# Changing a minibinder for a beta-hydroxyacyl-ACP dehydratase

The target is the beta-hydroxyacyl-ACP dehydratase of Pseudoalteromonas.

Target sequence: MNIEKFLMLDEIVSVSDDRSSLTAYSAVPSTAPLFEEHFPDAPIFPGVLLTEVMAQAAGHLTMVNNNFEAMAILAKINKGKFIGIVQPGDKLRCKAILTKCERGFSLCDVRLFNNEQLCASAELRMKVLPFPTDNAKQLLIERHNKLRQCLTSNPDIEYTV

Starting binder sequence: NSEKRRERIAKKLVKDIYKIIEDFSEDQKEFIEELIEIALSSPDPLILLFHLYNQAKLFKENQ

A model of the two together, with the target as the first chain:
């Protein structure tokens, strides 16, 4: 099995003009084989997987909001709710809203929808850090641009070197 | 029981992160190690370590 990528998001479909909100899609893995291969004796709970989807959305939103001058790492989960049933193959819509942006951290309100029903939500605290290298910065910009590949007709959102 | 299982998974995640970054530069290793410390000092290390594991895999992909 090829597990070289842990891409929880499949597409970023919109970023608001003020860069305070982001909408993304994520398909639930059919078997979750990547996690079972890495942790065969210790199954990962669905809440951990859904939180990672939300964290990647919040991370992209935080970086878009700061024009990729700094990266974001999940530091804390507040008010986590896992309400709906999520099955392998489900396509989730993720909405992230930046509620606070300060020096060194951001707060994001993130919601996951399955068939337009709320299935998870959380307030995520993101630690905002310098990129460790210029290569890491370019990697994250390129990843973001790939997720937004259908947005090449909107140059105001596209990021370059 | 459940908490002991989570602690065992967290220890395994730390080991796996160190294995991923084994060939990273010293500045990249120091960056990841600092983030491991942040995760371990948090109220929910498992979720934060899993997030960091995904970030480390992403960085390794493009070396």
């Amino acid at each position: 099995m090829n597990i070289e990528k842990f891409l929880m998001l499949d597409e970023i479909v919109s970023v608001s003009d003020d860069r305070s909100s982001l909408t993304a899609y994520s398909a639930v893995p059919s078997t979750a084989p990547l996690f079972e291969e890495h942790f065969p004796d210790a199954p990962i709970f669905p809440g951990v997987l859904l939180t990672e989807v939300m964290a990647q959305a919040a991370g992209h939103l935080t970086m878009v909001n700061n024009n990729f001058e700094a990266m974001a790492i999940l530091a804390k989960i507040n008010k986590g709710k896992f309400i709906g049933i999520v099955q392998p193959g489900d396509k989730l819509r993720c909405k992230a809203i930046l509620t606070k942006c300060e020096r060194g951290f951001s707060l994001c309100d993130v919601r996951l929808f399955n068939n337009e029903q709320l299935c998870a939500s959380a307030e995520l605290r993101m630690k905002v850090l310098p990129f460790p290298t210029d290569n890491a910065k370019q990697l994250l910009i390129e990843r973001h641009n790939k997720l937004r590949q259908c947005l090449t007709s909107n140059p105001d959102i596209e990021y370059t070197v | 029981n459940s908490e002991k299982r989570r602690e065992r998974i967290a220890k395994k995640l730390v080991k796996d992160i160190y294995k991923i970054i084994e060939d990273f530069s010293e500045d990249q290793k120091e960056f990841i190690e600092e983030l491991i410390e942040i995760a371990l000092s948090s109220p929910d290390p498992l979720i934060l370590l899993f997030h960091l594991y995904n970030q480390a895999k992403l960085f390794k992909e493009n070396q």

All structures and effects here are computed rather than measured, each effect reflecting how a prediction model scores the interface.

## Helix 3 and the target's strands

The first variant carries I47P, near the start of the binder's third helix, and it scores far above the starting design. Isoleucine lies against the target's T51 and I77. Proline keeps both contacts, and the neighbouring binder residue L48 now reaches I77 too. Proline disrupts the middle of a helix but often suits the first turn, so its compact, rigid ring may help this end of the helix settle against the target. The variant becomes the current lead.

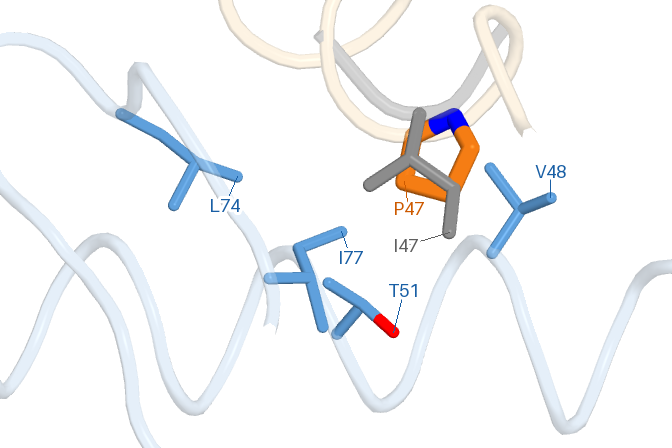
The I47P change, with the old side chain in gray, the new one in orange and target residues V48, T51, L74 and I77 in blue. These views use one predicted model apiece and draw its polar contacts as dashes; the description keeps to bonds found in a majority of the models.

One turn along, H51Y gives a far poorer predicted binder than the current lead. The histidine nestles against the target's E52, I73 and L74, forming hydrogen bonds to E52 and to the backbone of L74. With tyrosine, the model cannot place the binder reliably. Histidine's small ring offers two nitrogens for hydrogen bonding, an arrangement that a longer side chain with a hydroxyl at its tip probably cannot reproduce. H51 stays.

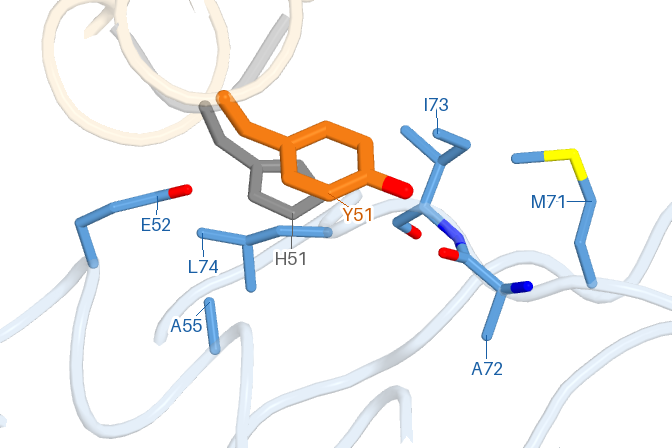
H51Y laid onto the lead's pose, among target residues E52, A55, I73 and L74.

Q55G, another turn along helix 3, is expected to hurt greatly. Glutamine rests on the target's I73, whereas the glycine variant has no dependable docked position. Glycine has no side chain to cover I73 and also tends to loosen helices. Either effect could account for the result, and the lead keeps Q55.

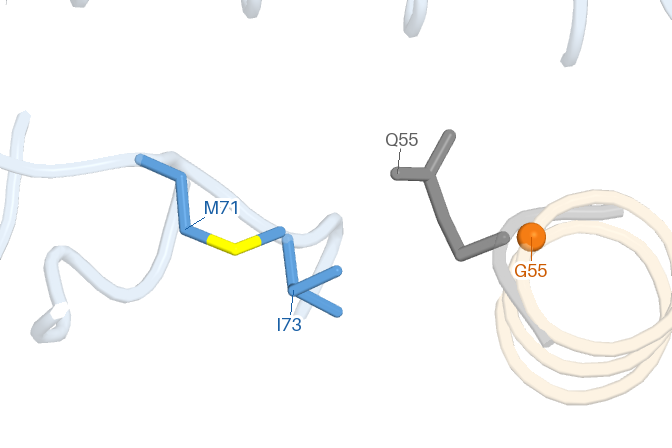
Q55G superimposed on the lead's pose, beside target residues M71 and I73.

## The end of helix 3 and the helix 1 flank

With L58I, the design scores about level with the current lead. Leucine, near the end of helix 3, touches L139 in a target helix, and isoleucine touches both L139 and R143. The two side chains have the same size and nonpolar character, which may be all this position needs. The added contact brings no evident benefit, and the change is not adopted.

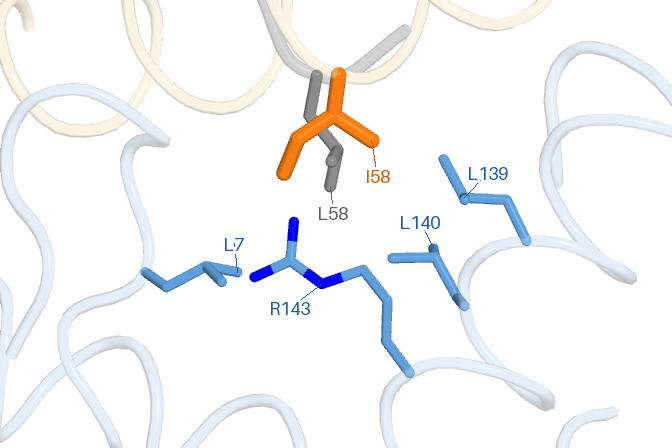
L58I beside target residues L7, L139, L140 and R143.

In helix 1, K12R leaves predicted binding essentially unchanged. Lysine leans on the target's H38, while arginine only grazes H38, F39 and P40, and the binder's R5 loses its contact with target D41. One long, positive side chain seems to serve as well as the other beside this loop. The lead stays as it is.

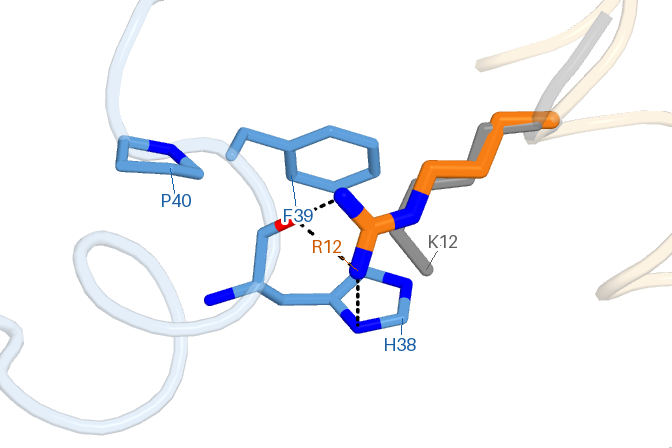
K12R next to target residues H38, F39 and P40.

Back at the end of helix 3, F59Y scores below the current lead. Phenylalanine occupies a nonpolar patch made of the target's M71, P132, A136 and L140. Tyrosine keeps all of these but L140. Elsewhere, binder R8 loses its salt bridge to target D41, and binder N54 no longer rests against target E52. The only chemical addition is a hydroxyl group, which plausibly fits poorly among nonpolar neighbours and shifts the binder. F59 is retained.

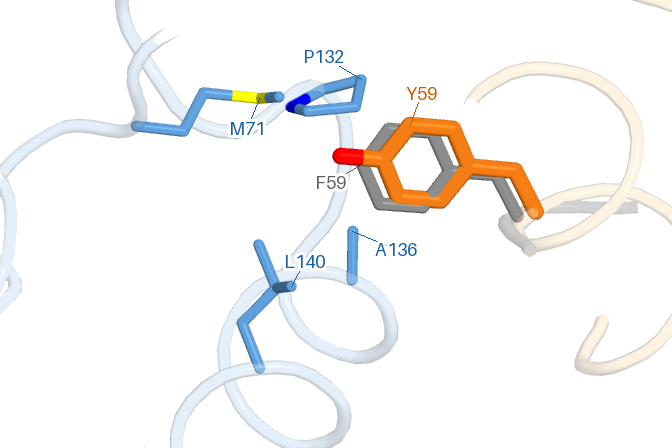
F59Y among target residues M71, P132, A136 and L140.

The combination of L13W, L46R and F59L makes a poorer predicted binder. In helix 1, position 13 trades the target's F39 for A42 and I44, and in helix 3, position 46 trades V48 for F45. Leucine at 59 reaches only P132 of the patch that phenylalanine covers.

The binder gains a salt bridge from E34 to target K127 and a contact from P47 to target V48, but its R5 and R8 let go of D41, and its I9 leaves F39. Thinner packing at 59 and a displaced helix 1 are both plausible causes, though the three changes cannot be separated. None is kept.

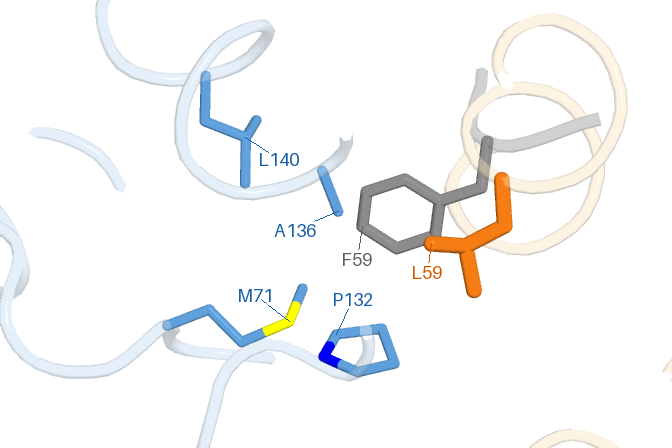
The F59L change, with target residues M71, P132, A136 and L140.

## Helix 3 and its neighbouring helices

A variant with one change in each helix, R6K, Q28Y and H51K, scores far below the current lead and is dropped. In the lead, R6 has no lasting contact with the target and Q28 just brushes T133, while H51 is hydrogen bonded to the target's E52 and L74. The variant's placement is too uncertain to show new contacts. Losing the histidine is the likeliest cause, given the result with H51Y, although H51K is not tested alone.

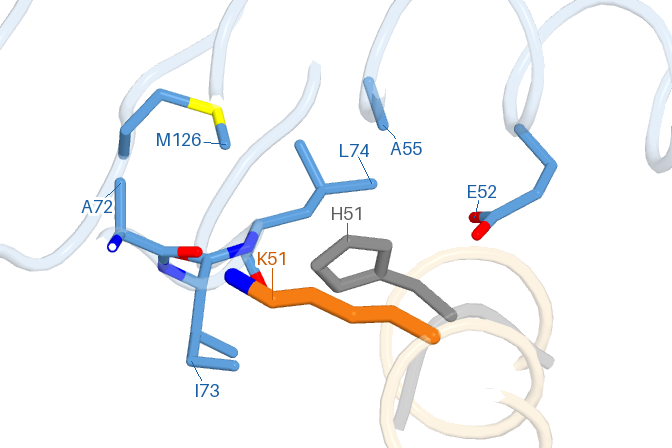
H51K laid onto the lead's pose, near target residues E52, I73, L74 and M126.

Together, R8M, L13M and F59Q are expected to hurt severely. In helix 1, R8 forms a salt bridge with target D41 and L13 touches target F39, but neither methionine holds a steady contact. Glutamine at 59 retains only P132. The contacts of binder R5 with D41 and binder N54 with E52 also disappear. Two separate parts of the interface thin out at once, which may explain the size of the drop, and the lead is unchanged.

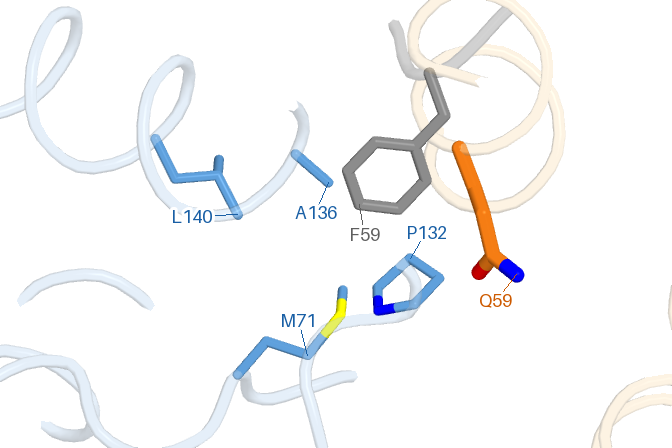
The F59Q change beside target residues M71, P132, A136 and L140.

Combining I38V, F50G and F59K yields a much poorer predicted binder. I38, in helix 2, has no stable partner on the target, but F50, in helix 3, sits against the target's M8, V48, L49 and E52, and F59 fills its nonpolar patch. The model finds no convincing arrangement for this variant. Replacing one aromatic ring with glycine and the other with a charged group probably removes much of the hydrophobic contact, though each change's share is unknown. The variant is set aside.

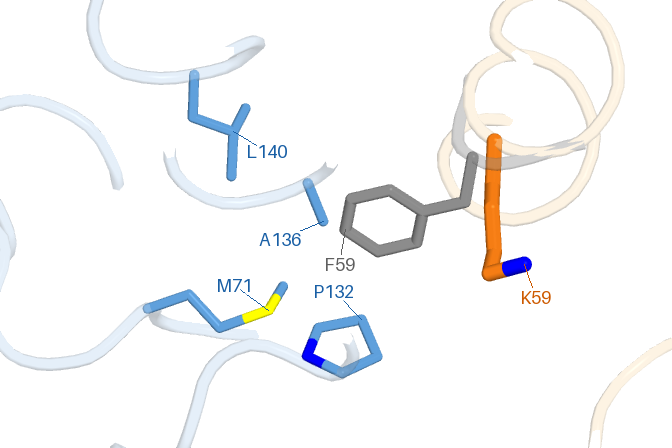
F59K superimposed on the lead's pose, with target residues M71, P132, A136 and L140.

H51R, made alone, scores far below the current lead. A positive side chain might seem a natural partner for the target's E52, yet the binder no longer docks with any certainty. Tyrosine, lysine and arginine all reach farther than histidine, and every variant carrying one at 51 fares badly. This suggests that the site calls for a compact group able to bond with both E52 and the L74 backbone, and that charge is no substitute. H51 again stays.

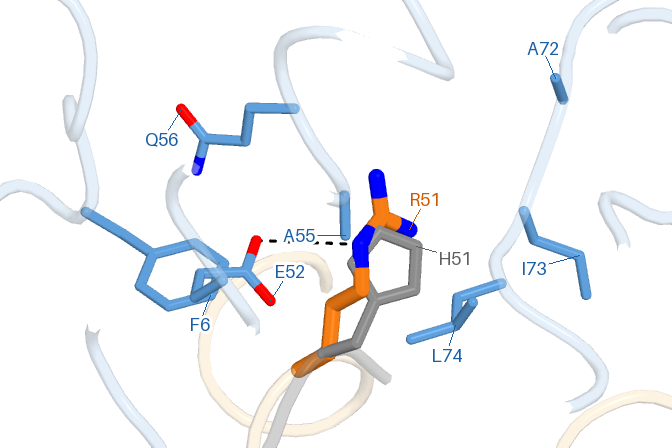
H51R among target residues E52, A55, Q56, I73 and L74.

Three changes along helix 3, L46I, F50E and L58I, are expected to hurt a great deal and are not carried forward. In the lead, L46 touches target V48, F50 covers V48 and its neighbours, and L58 touches target L139. No reliable complex emerges for the variant. L58I is neutral alone and L46I is conservative, so suspicion falls on F50E, which would put a negative charge on a largely nonpolar surface beside the target's acidic E52.

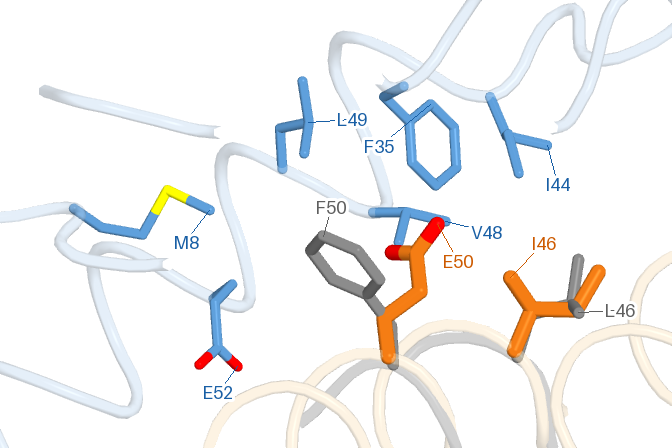
F50E and L46I laid onto the lead's pose, with target residues M8, F35, I44, V48, L49 and E52.

## The rim of the interface

The variant with K12Q, I38E and K60Y is a better predicted binder than the current lead. In helix 1, position 12 moves from the target's H38 to F39. In helix 2, glutamate at 38 just grazes target A75, where isoleucine has no steady contact. Position 60, in helix 3, makes no lasting contact with either side chain.

Other binder residues adjust: F31 gains the target's K127, P47 gains V48 and L48 gains K76, while N54 loses its packing against E52. The benefit may come from this reseating, but the contacts do not reveal which change is responsible. All three pass into the new lead, alongside P47.

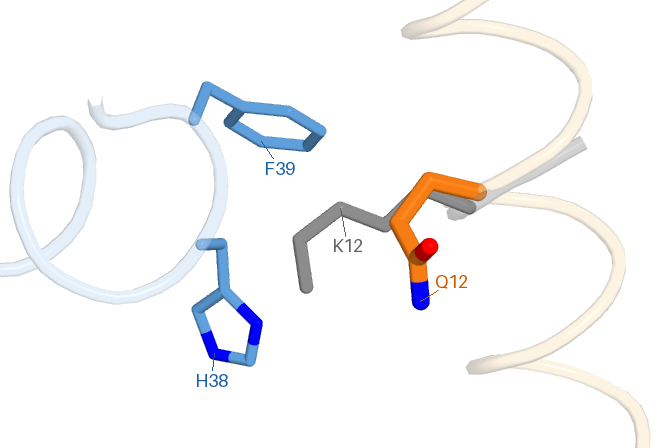
The K12Q change next to target residues H38 and F39.

## Along the face of helix 3

P47T scores below this new lead. Proline contacts the target's V48, T51 and I77, whereas threonine keeps only T51 and I77, and binder L48 comes away from K76 and I77. Helix 2 also shifts, with F31 leaving target K127 for M71 and P132, and Q28 meeting T133. Both threonine and the original isoleucine branch close to the backbone, and with neither does L48 reach I77. This supports the idea that proline helps by positioning its neighbour. P47 is kept.

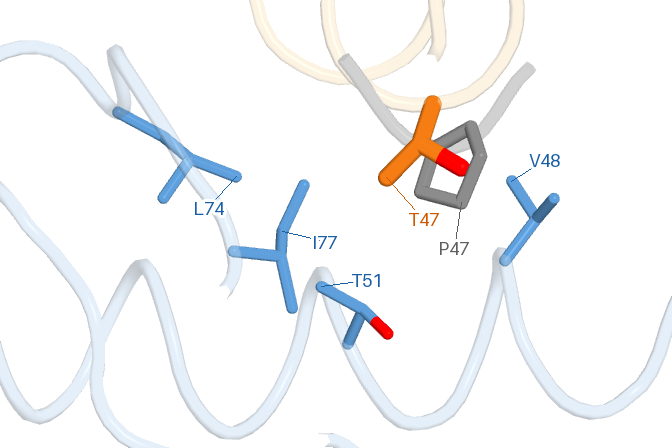
P47T with target residues V48, T51, L74 and I77.

In the middle of helix 3, N54I is expected to help. Asparagine lies against the target's F6 and hydrogen bonds to E52. Isoleucine gives up that bond and presses against both residues. Binder N62 gains a contact with target A136, while binder R5 and L35 lose theirs with A42 and I73, respectively.

A hydrogen bond at an interface must repay the cost of taking its partners out of water. Here, a nonpolar side chain against the F6 ring and the carbon atoms of E52 appears to be worth more, perhaps because H51 already provides E52 with a polar partner. This variant becomes the current lead.

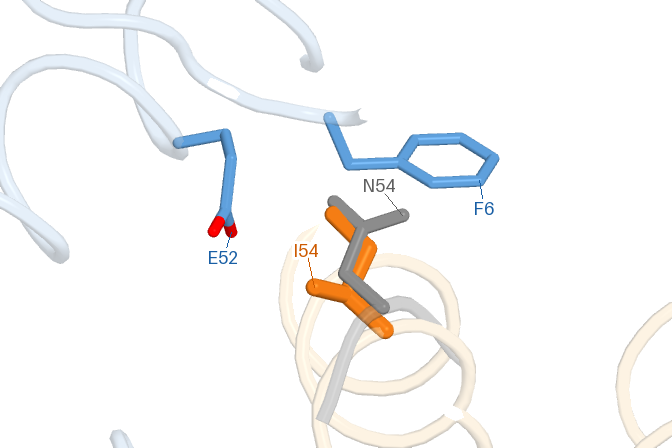
N54I beside target residues F6 and E52.

Changing helix 3 by L46V, Q55M and L58I produces a poorer predicted binder. Position 46 moves from the target's I44 to F39, and methionine at 55 touches I73 just as glutamine does. Position 58 keeps L139 but exchanges L140 for F6 and R143.

Binder L35, Y53 and F59 gain contacts with I73, H38 and A136, respectively, yet P47 loses V48, and both F50 and Y53 lose F6. Those central losses may outweigh the gains. L58I is neutral in an earlier lead, which points tentatively to the other two changes or to the combination. None is adopted.

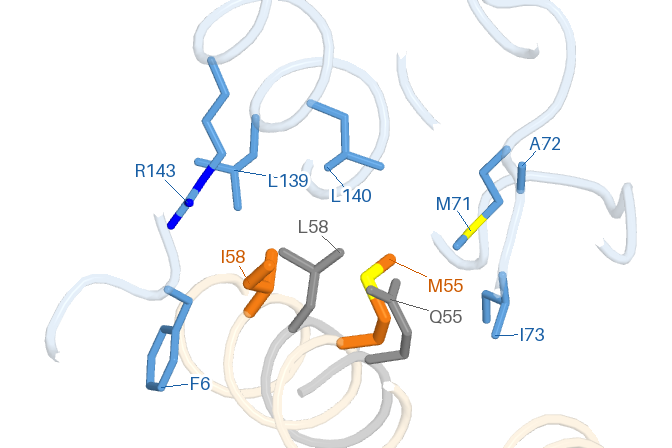
L58I and Q55M with target residues F6, M71, I73, L139, L140 and R143.

## The interface as a whole

The best design is the lead that carries K12Q, I38E, I47P, N54I and K60Y. It scores far above the starting design, and its interface is predicted with confidence.

Final binder sequence: NSEKRRERIAKQLVKDIYKIIEDFSEDQKEFIEELIEEALSSPDPLPLLFHLYIQAKLFYENQ

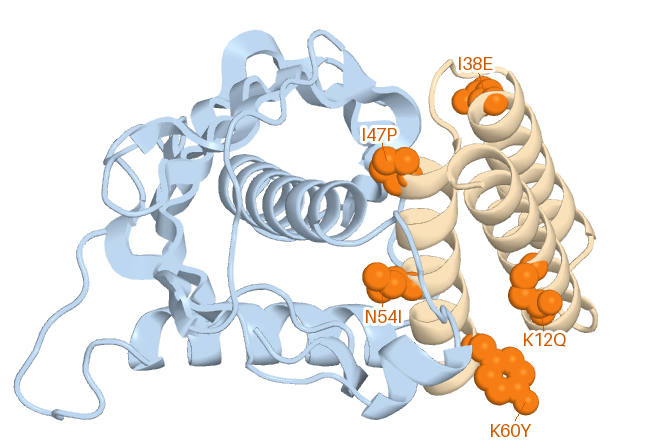
The final complex, with the target in pale blue, the binder in pale orange and the side chains that differ from the start as orange spheres.

The predictions favor a binder whose third helix presents a mostly nonpolar face around one precise polar residue. That residue is H51, bonded to the target's E52 and the backbone of L74. On one side of it, proline is preferred at 47, L48 lies along the target strand from L74 to I77, and F50 covers F6, F35, V48 and L49. On the other, isoleucine is preferred to asparagine at 54, glutamine at 55 rests on I73, leucine or isoleucine at 58 meets L139, and phenylalanine at 59 sits against M71, I73 and P132. Helices 1 and 2 support this face, with binder L13 on target F39, F31 on I73 and L129, and E34 paired with K127. Rim positions 12, 38 and 60 appear more open to variation.

The predictions disfavor longer side chains at 51, glycine at 55, isoleucine or threonine at 47, and tyrosine at 59. On the less direct evidence of combined changes, they also argue against replacing the aromatic rings at 50 and 59 with smaller, polar or charged side chains.